User: How can a small helical binder cover a site that mixes greasy side chains with exposed backbone groups needing hydrogen bonds? The target is hydroxymyristoyl-ACP dehydratase from Bacteroides.

Target sequence: MLIEHFYSITHQQVIAENAWSVTLKLNPKHALYKGHFPEHPVVPGVCMLQFIKECVEKYREQSLQYAKIVSCKFLSALNPVDAPTLVLELLLKQSEDGKLQLLVEGKAGGEAEEGIAFIKLKAQLIEQ

Starting minibinder: DKYEIYRKLDEIAKEAKSPREYRAKQEASFEDFRENGDSSEYDIDKLIEHGLELFFEVSERLAQ

Predicted starting complex, target first:
């Protein structure tokens, strides 16, 4: 369960129908990281899956649930102190069976032209 | 066994000695997700919720 104040959405840009990007700002002072200090804090992968779903729910303005994770690759560790700004690139397609096909790539680092990829996700969502 | 991933996550959380170790092993469990299982065999949203609860528990244990 994702806890209040974990992140905020600072920007959303529609690129095409069902293709959009979201800029997220992480909160490095969140209680989740308490036991990580004085070492570097790390964002858990389950939090990434949760805030990705929440970004799709915001775009669709409806509640969703994961029906299937087709593939998920965690490409790099996220340190929310060093790289609090994330960009998600999302693509959604509706299939004939009513399920939503989701493709996501997440990148960290606000100043690099491409950033560093931290996740690639292919999943199916269904309406709740 | 559809409960195997829950037991795997519980074991990882119990044995983890750092947040980085727990994160890495938890992520590997989701990457090792069986591709040929159907969604009814894995309640993915509950699994995510369980994994987050375990992360809080590990973080609190290691903060002491």
């Amino acid at each position: 369960m994702l806890i209040e104040h974990f992140y905020s959405i600072t920007h959303q840009q529609v690129i095409a129908e069902n293709a959009w990007s979201v800029t997220l700002k992480l909160n490095p002072k969140h209680a989740l990281y308490k036991g990580h200090f004085p070492e570097h804090p790390v964002v858990p992968g389950v939090c990434m899956l949760q805030f990705i779903k929440e970004c799709v729910e915001k775009y669709r303005e409806q509640s969703l649930q994961y029906a299937k994770i087709v593939s998920c690759k965690f490409l790099s560790a996220l340190n929310p102190v060093d790289a609090p700004t994330l960009v998600l690139e999302l693509l959604l397609k509706q299939s004939e069976d009513g399920k939503l096909q989701l493709l996501v790539e997440g990148k960290a680092g606000g100043e690099a032209e491409e950033g560093i990829a931290f996740i690639k996700l292919k999943a199916q969502l269904i309406e709740q | 066994d559809k409960y195997e991933i829950y037991r795997k996550l519980d074991e990882i959380a119990k044995e983890a000695k750092s947040p980085r170790e727990y994160r890495a092993k938890q992520e590997a469990s989701f990457e090792d997700f069986r591709e040929n299982g159907d969604s009814s065999e894995y309640d993915i949203d509950k699994l995510i919720e369980h994994g987050l609860e375990l992360f809080f528990e590990v973080s609190e244990r290691l903060a002491q």

Model: It has to bury nonpolar surface while giving partners to the polar groups it takes out of water. All structures and shifts in binding here are computed, and no measurement confirms them. Each variant is compared with the parent sequence, the best design so far. Changes are always in the binder, and their contact partners are in the target.

User: What does p.Leu52Ile do?

Model: Leu52, in helix 3, rests against target Leu2, Val46 and Cys47. Predicted affinity is about the same, so the parent sequence stays. Isoleucine keeps Val46 and trades the others for Ile3 and Gln50, apparently an even exchange.

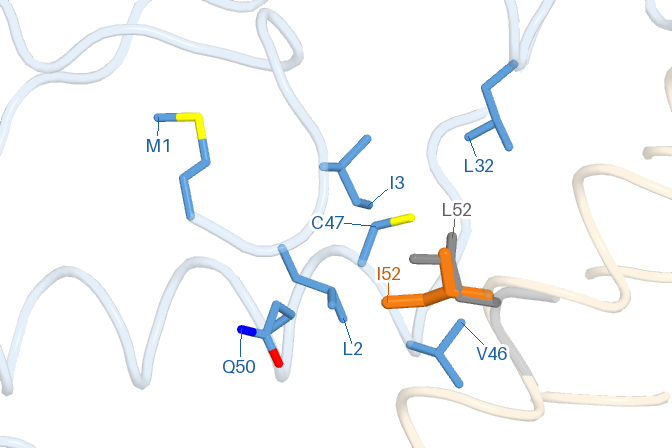
p.Leu52Ile near target Ile3, Val46 and Gln50, with the old side chain gray, the new one orange and target residues blue. Throughout, dashed lines are the polar contacts of just the one model drawn; some don't hold up in repeat predictions, and the text doesn't count them.

User: And p.Ser39Gln?

Model: Ser39, in a loop, only grazes target Ala67 and Lys68. The change is predicted to be helpful and is carried forward. Glutamine lies against Lys68 and hydrogen-bonds to the Ile69 backbone, so its longer reach probably secures the loop to that strand. Elsewhere, binder Arg34 gains a hydrogen bond to the target backbone while binder Glu31 loses one.

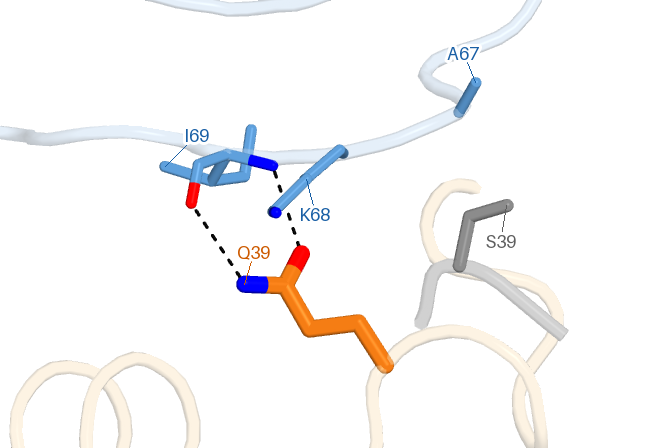
p.Ser39Gln beside target Ala67, Lys68 and Ile69.

User: What about p.Leu52Ile with Gln39 in place?

Model: Here Leu52 touches target Ile3, Val46, Cys47 and Gln50. This variant is superior by the score and becomes the parent sequence. Isoleucine keeps all those partners but Ile3, so the contacts do not explain the gain. Its effect may depend on the surrounding sequence.

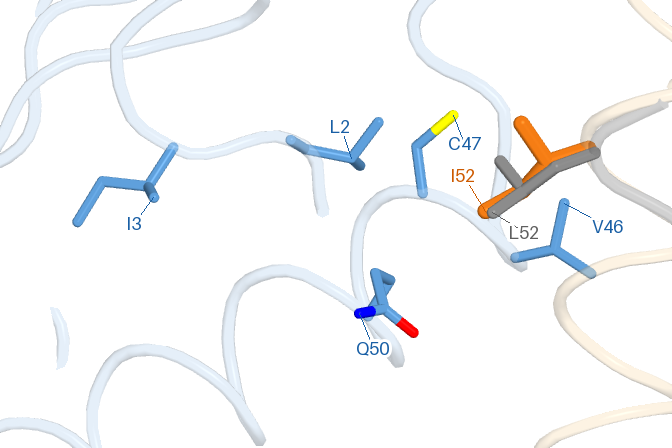
p.Leu52Ile among target Ile3, Val46, Cys47 and Gln50.

User: How does p.Arg34Phe fare?

Model: Arg34, in helix 2, meets target Ile69 and Ser71 and hydrogen-bonds to the Val70 backbone. Predicted affinity is higher, and the change is kept. Phenylalanine settles against Leu49, Ile69 and Cys72, a nonpolar patch that likely suits a ring better than a charged group. Binder Glu27 and Glu31 also gain hydrogen bonds to the backbone of target Gly45 and Phe74, respectively.

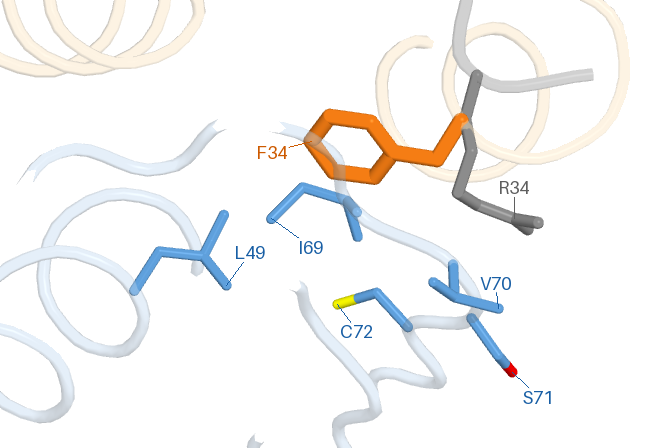
p.Arg34Phe with target Leu49 and Ile69 through Cys72.

User: What happens with p.Phe30Leu?

Model: Phe30, in helix 2, leans on target Val46. The change is predicted to be harmless but is not adopted. Leucine hardly reaches Val46, which suggests that this contact contributes little.

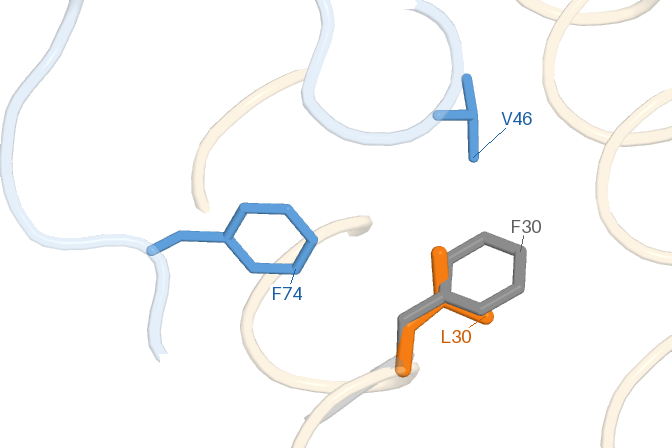
p.Phe30Leu near target Val46 and Phe74.

User: And p.Phe34Asp?

Model: Phe34 covers target Leu49, Ile69 and Cys72. Predicted affinity is far lower, so phenylalanine stays. Aspartate touches Ser71 and hydrogen-bonds to the Cys72 backbone. As with arginine, a backbone bond seems a poor substitute for covering the patch, and a charge beside greasy residues may add a penalty.

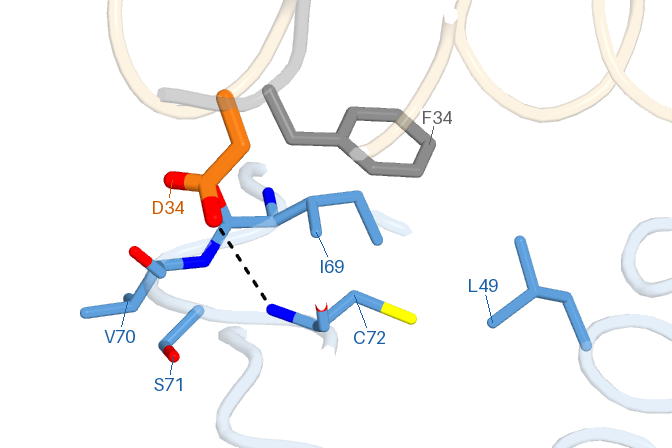
p.Phe34Asp with target Leu49, Ile69, Ser71 and Cys72.

User: What comes of p.Leu62His?

Model: Leu62, late in helix 3, touches target Gly35. The variant is level by the score and is set aside. Histidine touches Gly35 too, and glycine has no side chain that might favor either partner.

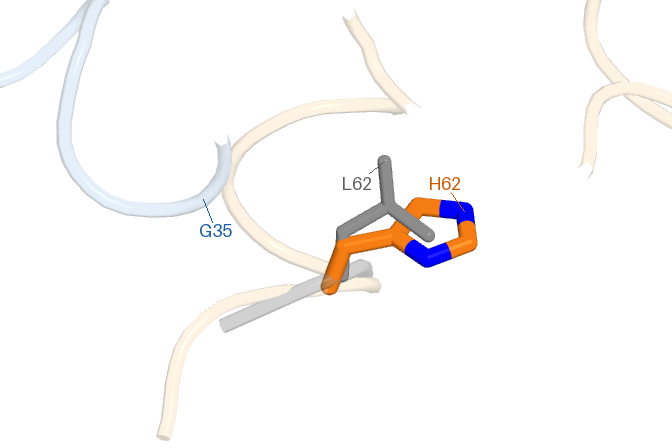
p.Leu62His beside target Gly35.

User: How about p.Arg23Val?

Model: Arg23, in helix 2, contacts target Val42 and Ala77. Predicted affinity is essentially unchanged, and the parent sequence stands. Valine sits against loop residues Val42 and Pro44, while contacts elsewhere come and go. The positive charge appears dispensable.

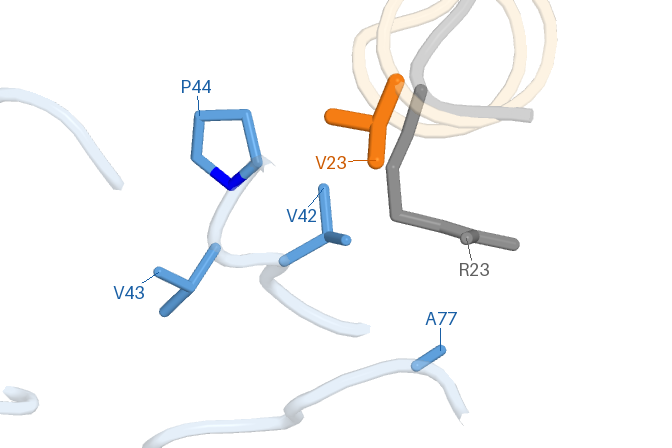
p.Arg23Val near target Val42, Pro44 and Ala77.

User: What does p.Ser59Val do?

Model: Ser59, in helix 3, hydrogen-bonds to the backbone of target Leu32 and Gly35. The swap is predicted to be harmless, though it is not kept. Valine lacks the hydroxyl but presses against Leu32 and Lys34. That packing, plus new contacts from binder Arg20, may offset the lost bonds.

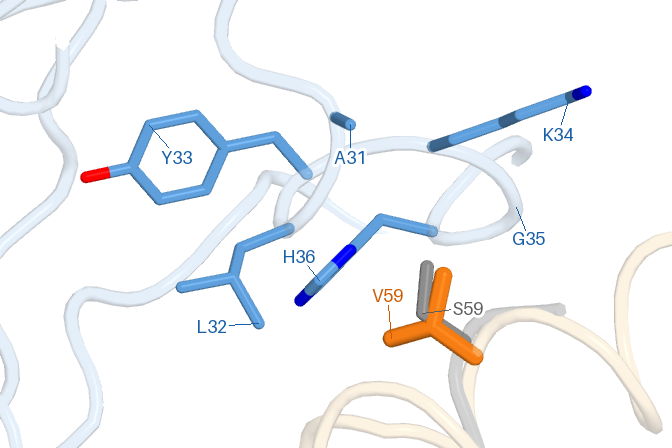
p.Ser59Val along target Ala31 through His36.

User: And p.Arg20His/p.Asp45Asn/p.Leu62Ser together?

Model: Arg20, in helix 2, skims target His40, Val42 and Ala77, and Leu62 touches Gly35. Asp45, in helix 3, forms a salt bridge with target Lys53, contacts Gln65 and hydrogen-bonds to the Tyr66 backbone. The variant ties by the score and is not retained. His20 bonds to the His40 backbone, and Ser62 still meets Gly35. Asn45 keeps the Tyr66 bond and hydrogen-bonds to Lys53 and Gln65, plausibly making up for the salt bridge.

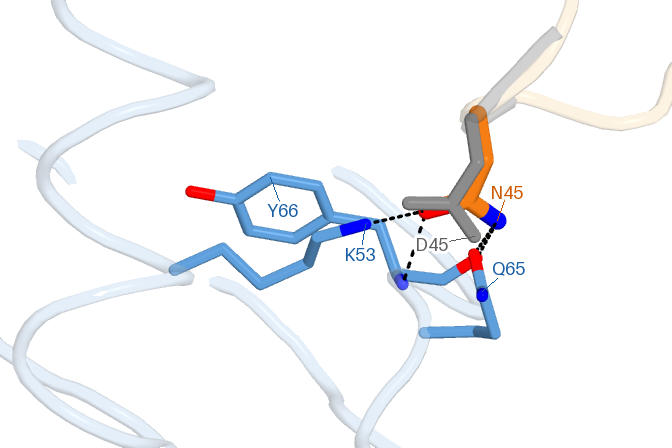
p.Asp45Asn with target Lys53, Gln65 and Tyr66.

User: What about p.Arg23Val/p.Phe30Leu/p.Phe55Ser?

Model: Arg23 contacts target Val42 and Ala77, Phe30 meets Val46, and Phe55, in helix 3, covers Pro44 and Val46. The combination is predicted to be helpful and becomes the parent sequence. Val23 lies along target Val42, Val43 and Pro44, Leu30 makes only glancing contact, and Ser55 touches Leu32 and Pro44. Binder Gln26 gains hydrogen bonds to the backbone of target Gly45 and Val46, perhaps because smaller neighbors let it approach. The first two changes are neutral singly, but p.Phe55Ser has no variant of its own, so the credit belongs to the set.

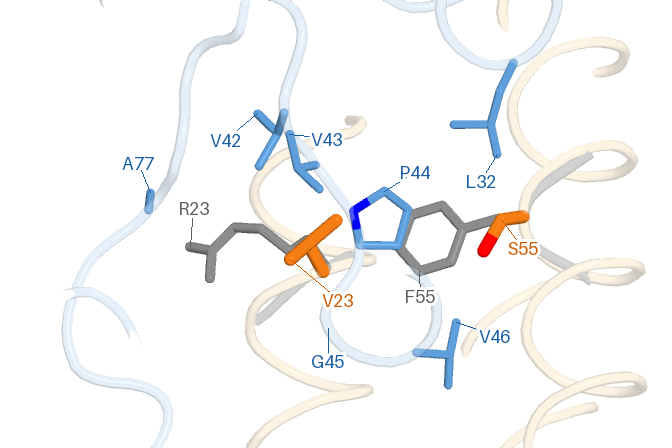
p.Arg23Val/p.Phe55Ser around target Leu32 and Val42 through Val46.

User: How does p.Ile44Tyr compare?

Model: Ile44, in helix 3, sits against target Tyr66 and Ile69. Predicted affinity holds steady, and isoleucine stays. Tyrosine adds Ala67 and Lys68, but binder Gln39 loses its hold on target Ile69, so gain and loss may cancel.

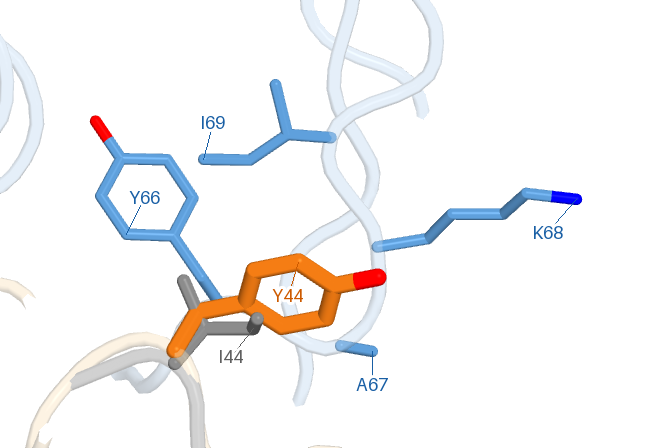
p.Ile44Tyr beside target Tyr66 through Ile69.

User: What happens with p.Asp45Arg/p.Gly51Met/p.Ile52Met?

Model: Asp45 engages target Lys53, Gln65 and Tyr66. Further along helix 3, Gly51 brushes Val46, and Ile52 touches Val46 and Gln50. This variant is far inferior by the score and is dropped. Both methionines add packing around target Val46, but Arg45 keeps only Gln65, losing the salt bridge and backbone bond. A positive charge near target Lys53 is a plausible cause, although crowding by the methionines cannot be excluded.

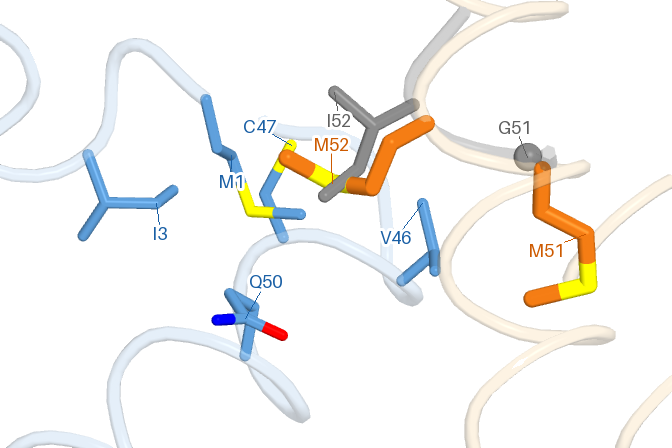
p.Gly51Met/p.Ile52Met near target Ile3, Val46, Cys47 and Gln50.

User: And p.Glu35Lys?

Model: Glu35, in helix 2, has no lasting contact with the target. Reversing its charge is predicted to be harmless, and the parent sequence stays. Lysine finds no steady partner either, which probably explains the indifference.

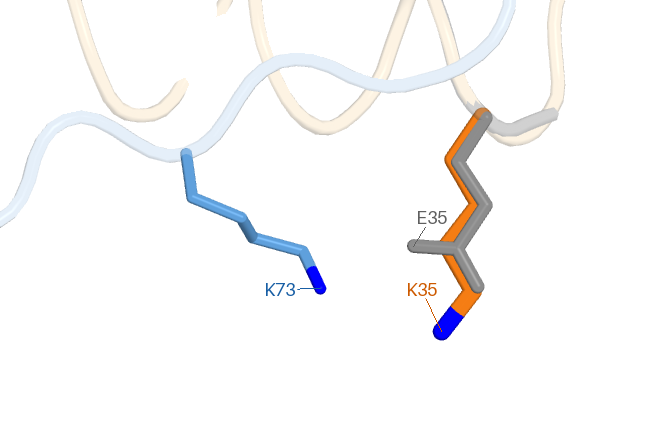
p.Glu35Lys with target Lys73.

User: What does p.Leu30Met do?

Model: Leu30 only just reaches target Val46 and Phe74. Predicted affinity is similar, so leucine remains. Methionine meets Val46 more fully, as phenylalanine does, and again that contact seems to matter little.

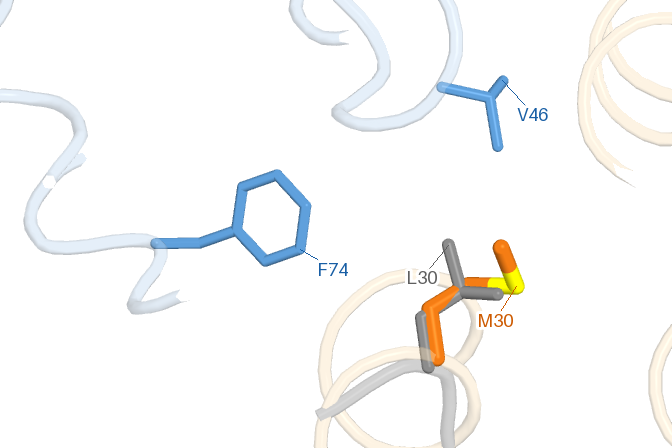
p.Leu30Met near target Val46 and Phe74.

User: How about p.Phe34Arg/p.Glu35Leu/p.Ile44Val?

Model: Phe34 covers target Leu49, Ile69 and Cys72, Glu35 has no steady partner, and Ile44 meets Tyr66 and Ile69. The set is predicted to be harmful and is discarded. Val44 keeps the same partners and Leu35 still has none, while Arg34 merely grazes target Val70. Losing the ring is the likeliest cause, in line with the single changes at position 34.

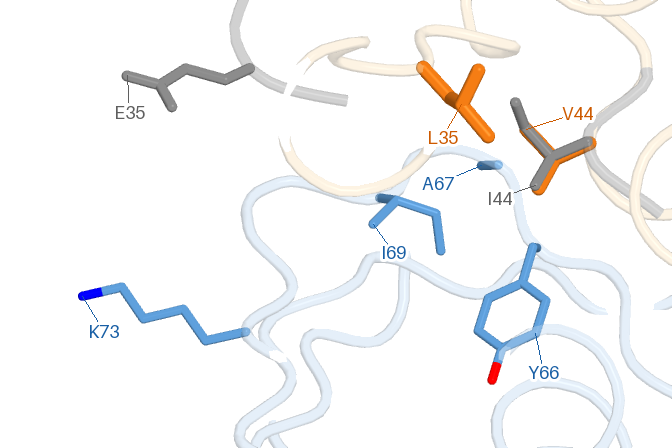
p.Glu35Leu/p.Ile44Val with target Tyr66, Ile69 and Lys73.

User: And p.Leu30Met/p.Ile48Val/p.Phe56Met?

Model: Leu30 skims target Val46 and Phe74. In helix 3, Ile48 contacts target Val46, Leu49 and Tyr66, and Phe56 lies over His30, Ala31 and Leu32. By the score the variant is equivalent, so the parent sequence stands. Met30 reaches Val46, Val48 gives up Tyr66, and Met56 gives up His30. The remaining nonpolar contacts appear sufficient.

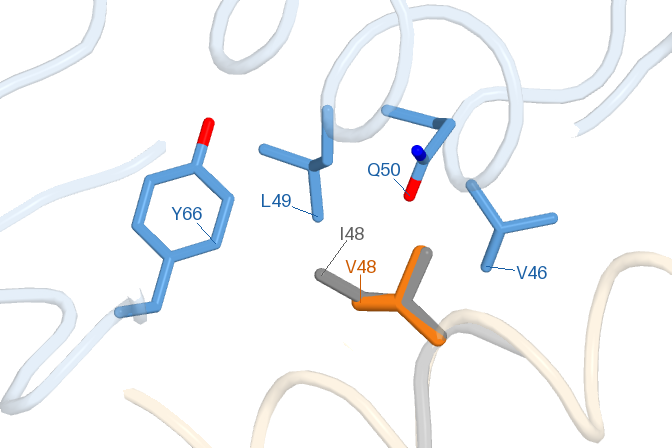
p.Ile48Val among target Val46, Leu49, Gln50 and Tyr66.

User: Which design ranks highest, and what does this target want?

Model: The best carries p.Arg23Val/p.Phe30Leu/p.Arg34Phe/p.Ser39Gln/p.Leu52Ile/p.Phe55Ser. Its predicted affinity is far higher than that of the starting design, and its interface is modelled with confidence.

Its sequence: DKYEIYRKLDEIAKEAKSPREYVAKQEASLEDFFENGDQSEYDIDKLIEHGIELSFEVSERLAQ

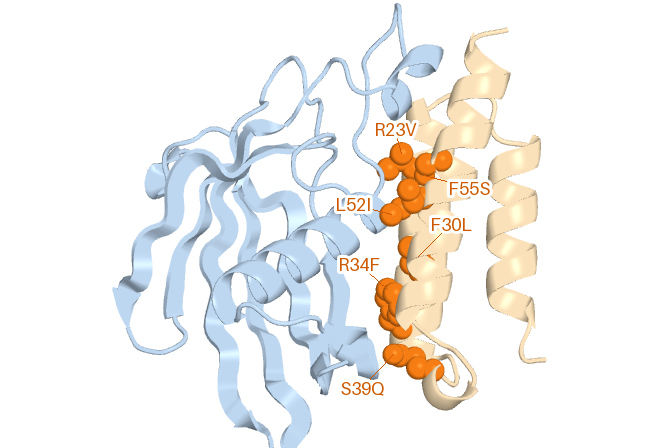
The whole final complex, with the target pale blue, the binder pale orange and side chains that differ from the start as orange spheres.

The predictions favor a nonpolar center, with binder Phe34 on target Leu49, Ile69 and Cys72. Hydrophobic side chains at binder positions 44, 48 and 52 extend that cover over target Tyr66 and Val46, and position 56 covers Leu32.

Around this center, they favor polar side chains that reach the target backbone: Gln39 to Ile69, Gln26 and Glu27 to Gly45, and Glu31 to Phe74. Binder position 45 suits a hydrogen-bond acceptor facing target Lys53, either aspartate or apparently asparagine. The smaller Val23, Leu30 and Ser55 are favored as a group, while binder positions 35, 59 and 62 tolerate the alternatives tried.

The predictions argue against a charged residue at position 34, even one that bonds to the backbone, and against arginine at 45 combined with methionines at 51 and 52.